Designing a nanobody against very-short-patch-repair endonuclease

A tyrosine on a strand stands out in this otherwise helix-and-loop patch of the target, very-short-patch-repair endonuclease. All structures and binding verdicts here come from computation, and none from experiment.

Target sequence: MLSKKLIYQMRSELLSHITDAEIATGNNCARLGYKVIYQQPITTGRKLYFADIYLPDIKTIVECDGGYHFTAKQRRKDGNRSAGIWRLGYHVVRLSNHDARDINKVKAKIDMILRKARGRR

Starting nanobody: QVQLQESGGGLVQPGGSLRLSCTASESLLNALRTGWYRQISGKERELVARIYRVGGSTDYSDSVKGRFTITRDNTKNTVYLQMNSLKRGDTAVYYCNALSLEGNLLVKIWGQGTQVTVSS

Folding the sequences together gives this model.
């Protein structure tokens, strides 16, 4: 297990490289009234994942398209990570960079995921 | 709120050099990153160079790589842009920018801008 100090250092580095799409998404989520946590550490089995944007009040991860050249390697692991994340009870919303800038589209995607989860009960 | 003030702009011949300074009214230690943007007349504002708080890594637009250098002096609350081998296409208003967390919102803070003119 990685130490809390090391996890915090890793989170701080990722946060300093936040993309314009992630800024837009996080600010739009905050304007919608959600508490926003950036680069939330999540352990899935033995692996550590940092979610771009986390909305704790609704246990929802919001991920943006795009990335730095380092993220190409992380994207290859997205399928396995998504399955582990869903098993832990997280909802996942994915947004394009374009949609991230439109608060109405952000709201619609979040509302749709929450409605779908409620319908499964 | 942090205020940013640019200085060091002016008129310079092609091939010349200028050093821009951006001084903050408060500590930049809380800014996630600081950078320089420019607005070429008739175009939208574009990224020139960026320095990140953690690790001090830097990014440059392709058009300035190898000619411009961004540095930071935290003791002076100042970020610098050294501009070498200037071209007529570098003529623009240059803006300093900082990204800061204000409450639960990420806020981009802009300076007033400083004119750089590259002309013979």
């Amino acid at each position: 297990m990685l130490s809390k100090k090391l996890i915090y250092q890793m989170r701080s580095e990722l946060l300093s490289h936040i993309t314009d799409a992630e800024i837009a998404t996080g600010n739009n989520c905050a304007r919608l009234g959600y508490k926003v946590i950036y680069q939330q550490p999540i352990t899935t089995g033995r692996k550590l994942y940092f979610a771009d944007i986390y909305l704790p009040d609704i246990k929802t991860i919001v991920e943006c398209d795009g990335g730095y050249h380092f993220t190409a390697k992380q994207r290859r692991k997205d399928g396995n990570r998504s399955a582990g994340i869903w098993r832990l009870g997280y909802h996942v919303v994915r947004l394009s960079n374009h949609d991230a800038r439109d608060i109405n589209k952000v709201k619609a995607k979040i509302d749709m995921i929450l409605r779908k989860a409620r319908g499964r009960r | 709120q942090v205020q940013l003030q640019e200085s060091g702009g002016g008129l310079v011949q092609p091939g010349g050099s200028l050093r821009l300074s951006c001084t903050a009214s408060e500590s930049l230690l809380n800014a996630l990153r600081t950078g320089w943007y420019r607005q070429i007349s008739g175009k939208e504002r574009e990224l020139v160079a960026r320095i990140y708080r953690v690790g001090g890594s830097t990014d440059y637009s392709d058009s300035v790589k190898g000619r411009f250098t961004i540095t930071r002096d935290n003791t002076k609350n100042t970020v610098y842009l050294q501009m070498n081998s200037l071209k007529r296409g570098d003529t623009a208003v240059y803006y300093c920018n900082a990204l800061s967390l204000e409450g639960n919102l990420l806020v981009k803070i802009w300076g007033q801008g400083t004119q750089v003119t590259v002309s013979s």

Numbering is sequential along each chain, with no antibody scheme, and mutations are always in the binder. The strand tyrosine is target Tyr38, which starts out against the binder's CDR3 loop, as do target Ile23 and Asn27. CDR1 and CDR2 meet the target between Ser12 and Asp20.

We begin with Leu99→Val in CDR3, where leucine rests against target Ile23. The candidate is a far poorer predicted binder, with no reliable placement on the target. Valine is shorter and probably cannot reach as well.

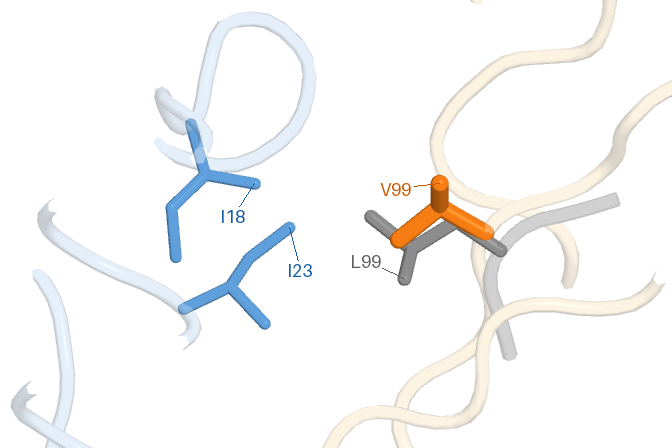
Leu99→Val near target Ile18 and Ile23, with the old side chain gray, the new one orange and target residues blue. These views use one predicted model apiece and draw its polar contacts as dashes; the text counts only contacts that most of the models share.

Leu106→Met alters a CDR3 residue that touches target Ile23 and Tyr38 and hydrogen-bonds through its backbone to target Asn27. This is a better predicted binder and becomes the current lead. Methionine keeps those contacts, while binder Asn104 now meets target Ala30 and bonds to the backbone of Tyr34 and Val36. The flexible, unbranched side chain may help the loop settle.

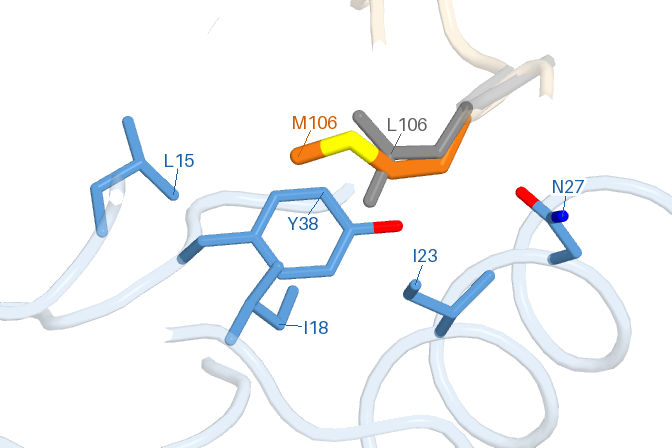
Leu106→Met among target Ile23, Asn27 and Tyr38.

Asn104→Asp changes the residue that has just gained those backbone bonds. Predicted binding is far poorer. Aspartate only grazes target Asn27, Ala30 and Tyr38, plausibly because its side chain, unlike asparagine's amide, cannot donate hydrogen bonds to backbone carbonyls.

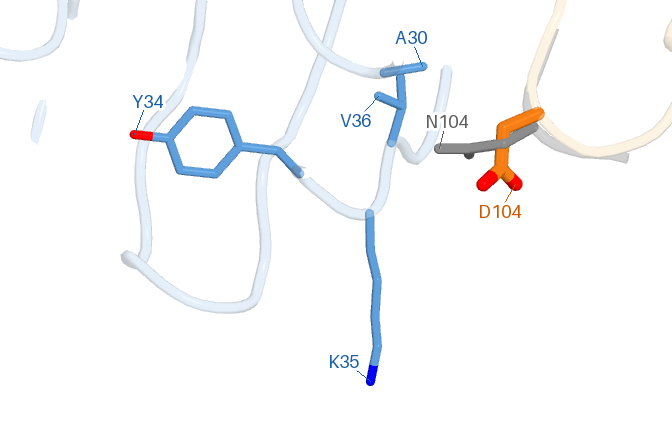
Asn104→Asp beside target Ala30, Tyr34 and Val36.

The next candidate combines Leu32→Ile, Arg33→Gly, Tyr52→Trp and Leu105→Arg. In the current lead, Leu32 touches target Leu15, Arg33 bonds to the backbone of target Ser16 and Ile18, Tyr52 lies on target Ser16 and His17, and Leu105 meets target Asn27. The result is a far poorer predicted binder with no dependable pose. Losing arginine's bonds could matter, but the mutations cannot be judged separately.

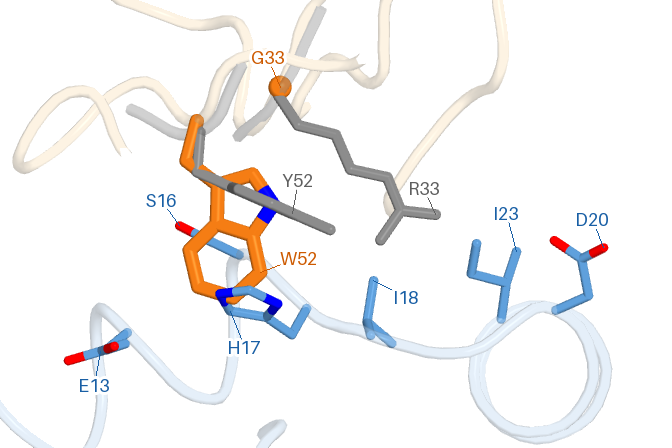
Tyr52→Trp and Arg33→Gly, laid onto the earlier design's pose, near target Ser16, His17 and Ile18.

Tyr52→Ile, Ser57→Ile, Leu105→Ser and Met106→Tyr also come together. The original CDR2 pair lies by target His17, Ser57 only faintly, while the CDR3 pair covers target Ile23, Asn27 and Tyr38. This candidate is a far poorer predicted binder. It has no trustworthy pose, so contacts cannot identify the cause.

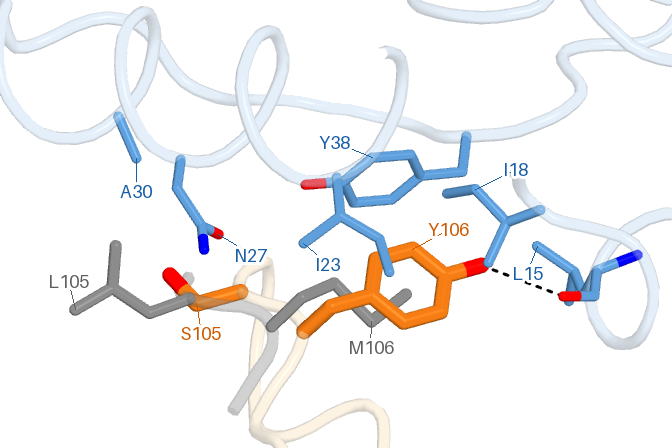
Met106→Tyr and Leu105→Ser near target Ile23, Asn27 and Tyr38.

Leu32→Tyr replaces the CDR1 leucine that leans on target Leu15. It gives a far poorer predicted binder that cannot be placed with confidence. A large ring with a polar tip may fit badly where leucine met leucine.

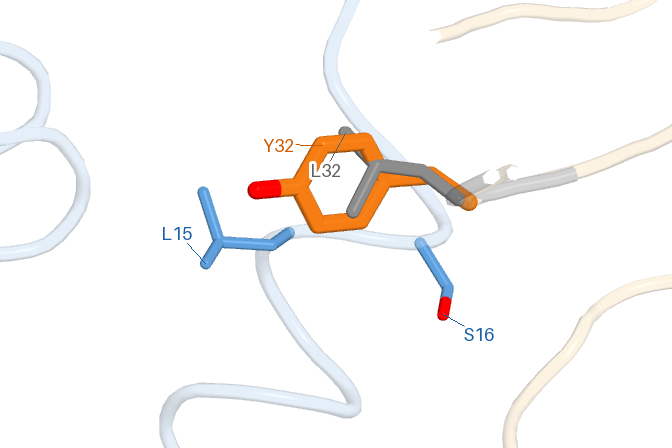
Leu32→Tyr beside target Leu15 and Ser16.

Next door, Arg33→Ala changes the residue that contacts target Ile18 and bonds to the backbone there and at Ser16. Predicted binding is far poorer, and no convincing pose remains. A methyl group has neither arginine's reach nor its hydrogen-bond donors, which likely explains the loss.

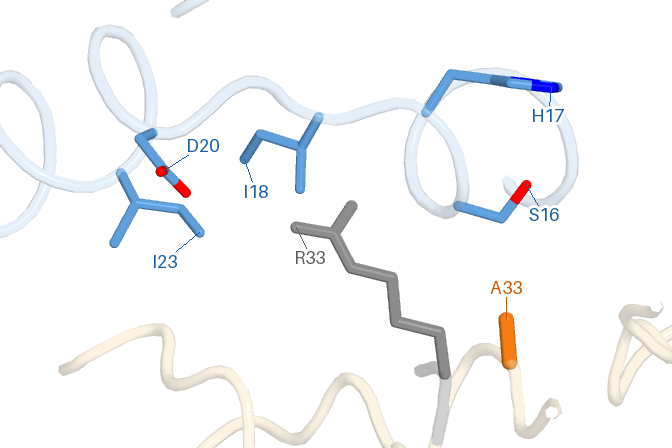
Arg33→Ala near target Ser16, Ile18 and Asp20.

Now consider Leu28→Ile, Arg33→Ala, Leu105→Phe and Met106→Val. Leu28 has no lasting target contact, Arg33 holds the target backbone, Leu105 touches target Asn27, and Met106 lies against target Ile23 and Tyr38. Together they make a far poorer predicted binder, without a settled pose. Arg33→Ala did as much alone, so we learn little about its companions.

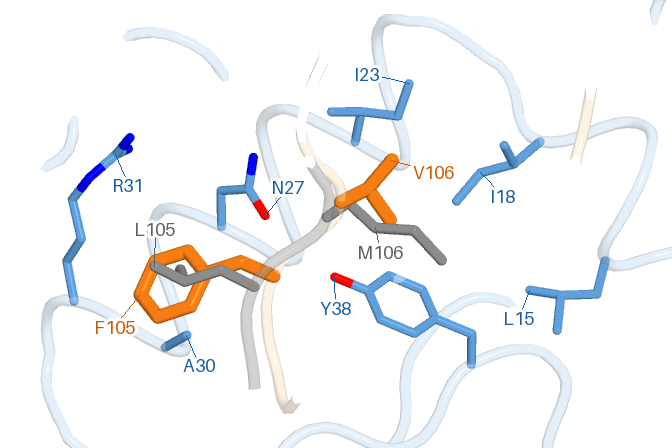
Met106→Val and Leu105→Phe near target Ile23, Asn27, Arg31 and Tyr38.

Leu105→Phe is then tried by itself, at the leucine touching target Asn27. The candidate is a better predicted binder, and the current lead now carries Phe105 and Met106. The ring spreads over target Asn27, Ala30 and Arg31, probably because its broad face can cover a turn of the helix. Elsewhere, binder Leu32 picks up target Ser16, Leu101 reaches target Tyr38, and Asn104 settles against target Val36.

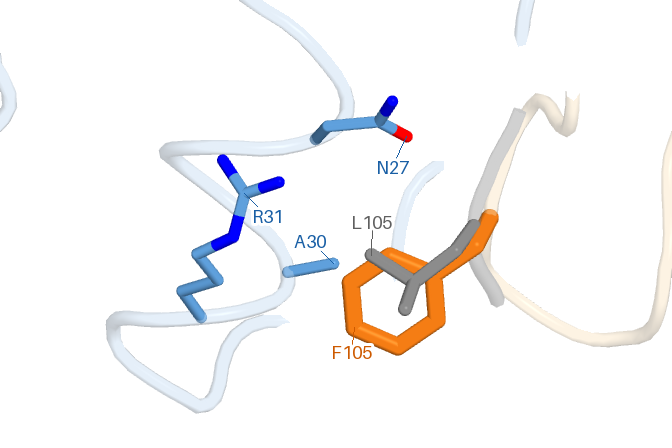
Leu105→Phe beside target Asn27, Ala30 and Arg31.

Asn104→Asp returns on this background, where asparagine touches target Ala30 and Val36 and bonds to the backbone of Tyr34 and Val36. It is a poorer predicted binder. Only a bond to target Val36 survives, again consistent with losing the amide donor.

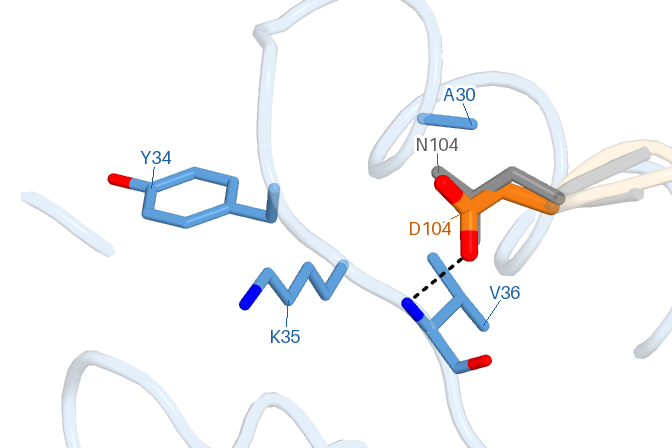
Asn104→Asp near target Tyr34, Lys35 and Val36.

Met106→Ser exchanges a side chain now nestled among target Leu15, Ile18, Ile23 and Tyr38. A far poorer predicted binder results, lacking any reliable pose. Small, polar serine presumably leaves this hydrophobic patch unfilled.

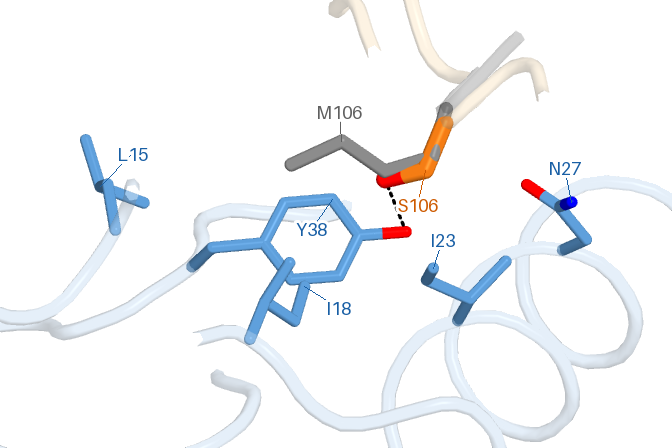
Met106→Ser among target Leu15, Ile18, Ile23 and Tyr38.

Tyr52→Gly removes the CDR2 ring from target Ser16 and His17. The candidate is a comparable predicted binder, and the current lead stays. Glycine scarcely reaches target Ser16, and some contacts elsewhere lapse, including binder Leu101 with target Tyr38. However, binder Ser57 bonds to target Glu13, Val54 meets target Tyr8, and Arg33 leans on target Ser16, which may compensate.

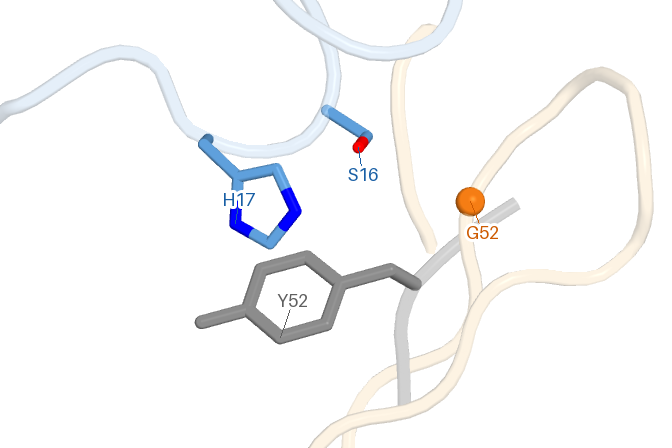
Tyr52→Gly beside target Ser16 and His17.

Leu32→Met, Tyr52→Val, Leu101→Phe and Met106→Ile span all three loops. Leu32 and Tyr52 cover target Leu15 through His17, Leu101 touches target Tyr38, and Met106 fills the hydrophobic patch. This is a far poorer predicted binder. Phe101 keeps target Tyr38, but Met32 has no persistent contact, Val52 loses target His17, and Ile106 loses target Leu15 and Ile18. Thinner packing around target Leu15 may contribute, though no mutation is isolated.

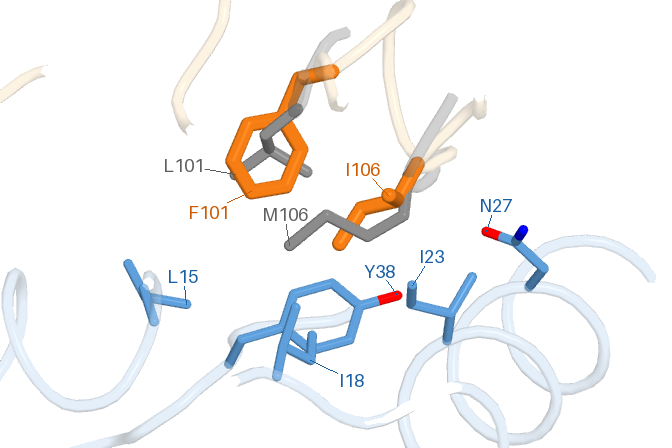
Met106→Ile and Leu101→Phe near target Leu15, Ile23 and Tyr38.

Arg33→Ala is repeated with Phe105 present, the arginine still bonding to the backbone of target Ser16 and Ile18. Once more predicted binding is far poorer and the pose uncertain. The added CDR3 packing apparently cannot replace this CDR1 anchor.

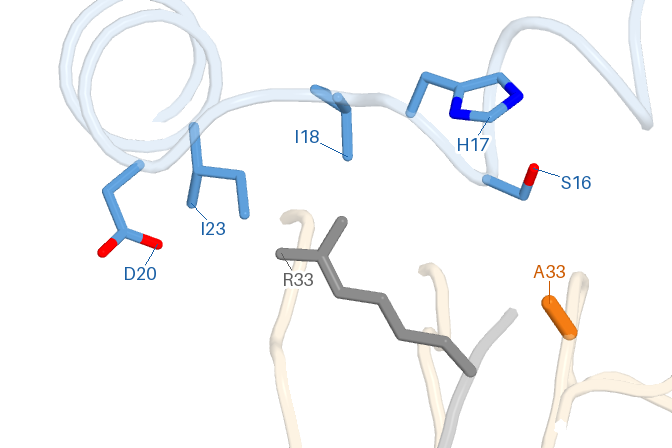
Arg33→Ala beside target Ser16, His17 and Ile18.

Another candidate joins Ala31→Leu, Arg53→Gly, Asn104→Asp and Met106→Leu. Ala31 has no stable contact, Arg53 brushes target Ser12, Asn104 bonds to the backbone of target Tyr34 and Val36, and Met106 occupies the hydrophobic patch. It is a better predicted binder, and all four mutations enter the current lead.

Asp104 now lies against target Lys35, bonds to the backbone of Val36 and uses its own backbone to bond to Tyr38. Leu106 retains target Ile23, Asn27 and Tyr38 but not Leu15 or Ile18, and binder Leu32 loses target Ser16. Leu31 and Gly53 make little or no contact. Aspartate's negative charge may suit the nearby lysine in this arrangement. Yet Asn104→Asp alone was unfavorable, and methionine earlier beat leucine, so the gain belongs to the combination and the contacts do not fully explain it.

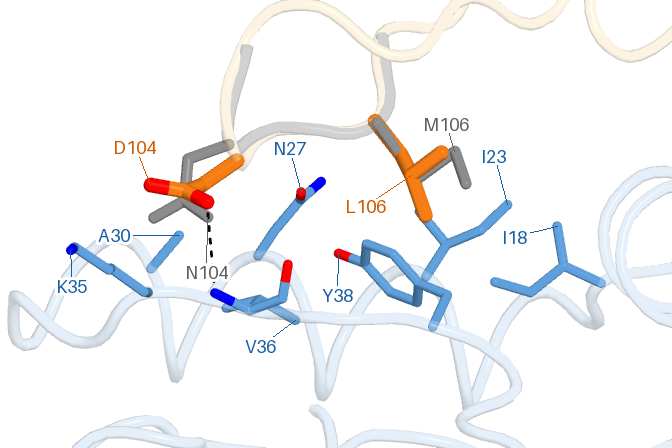
Asn104→Asp and Met106→Leu near target Ile23, Lys35, Val36 and Tyr38.

Leu99→Phe, Leu101→Ser, Asp104→Gly and Phe105→Val all fall in CDR3. On the target, the old residues meet Ile23, Tyr38, the Lys35 loop and the Asn27 helix, respectively. The candidate is a far poorer predicted binder, with no credible pose. Crowding at position 99 or lost contact at the others could be responsible.

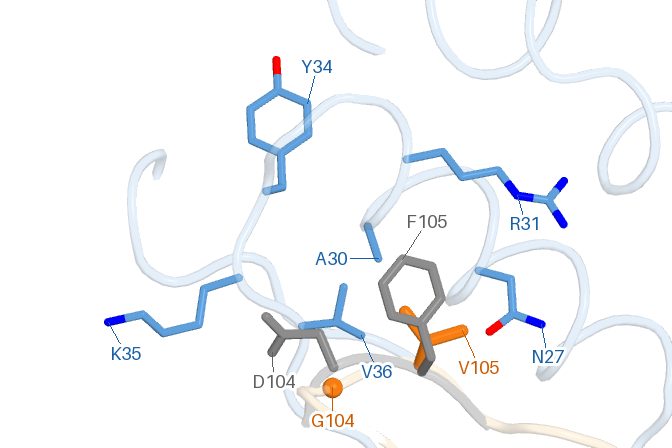
Asp104→Gly and Phe105→Val near target Asn27, Arg31, Lys35 and Val36.

Gly53→Asn adds a side chain where CDR2 just skims target Ser16. Predicted binding is about the same, so the current lead keeps glycine. Asparagine finds no steady partner, suggesting that this position adds little directly.

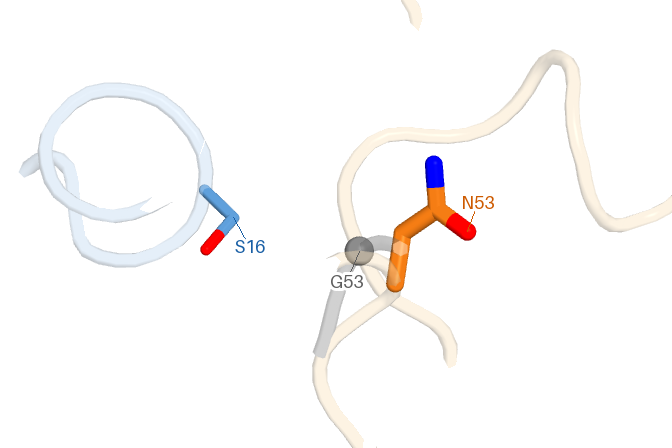
Gly53→Asn near target Ser16.

The best design overall differs from the start by Ala31→Leu, Arg53→Gly, Asn104→Asp and Leu105→Phe, with position 106 back at leucine. It is a far better predicted binder than the starting nanobody, and its interface is modelled with confidence.

Final sequence: QVQLQESGGGLVQPGGSLRLSCTASESLLNLLRTGWYRQISGKERELVARIYGVGGSTDYSDSVKGRFTITRDNTKNTVYLQMNSLKRGDTAVYYCNALSLEGDFLVKIWGQGTQVTVSS

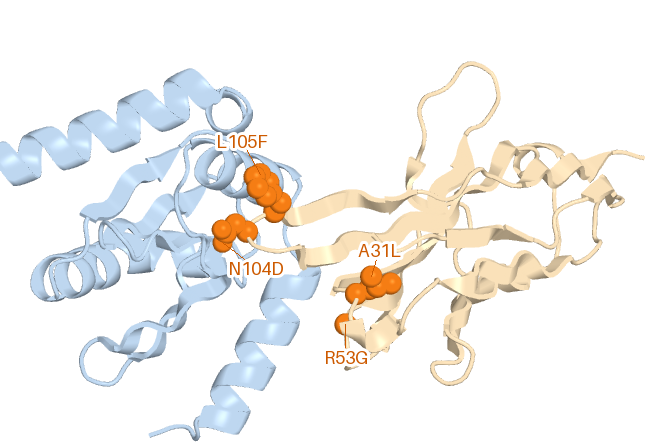
The final complex, with the target pale blue, the binder pale orange and side chains that differ from the start as orange spheres.

Against this target, the predictions favor a binder anchored through CDR1 and CDR3. In CDR1, that means leucine at 32 against target Leu15 and arginine at 33 bonding to the backbone of target Ser16 and Ile18. In CDR3, it means leucine at 99 on target Ile23, phenylalanine at 105 across the helix, and methionine or leucine at 106 against target Ile23 and Tyr38. Binder Leu101 on target Tyr38 and the salt bridge from binder Lys108 to target Asp20 complete that surface, though neither is tested alone. Position 104 needs a polar residue that engages the target backbone, with asparagine preferred in single comparisons and aspartate favored only in combination. CDR2 positions 52 and 53 look more forgiving. The predictions argue against shortening the side chains at 33 or 99, putting a small polar residue at 106, or placing tyrosine at 32.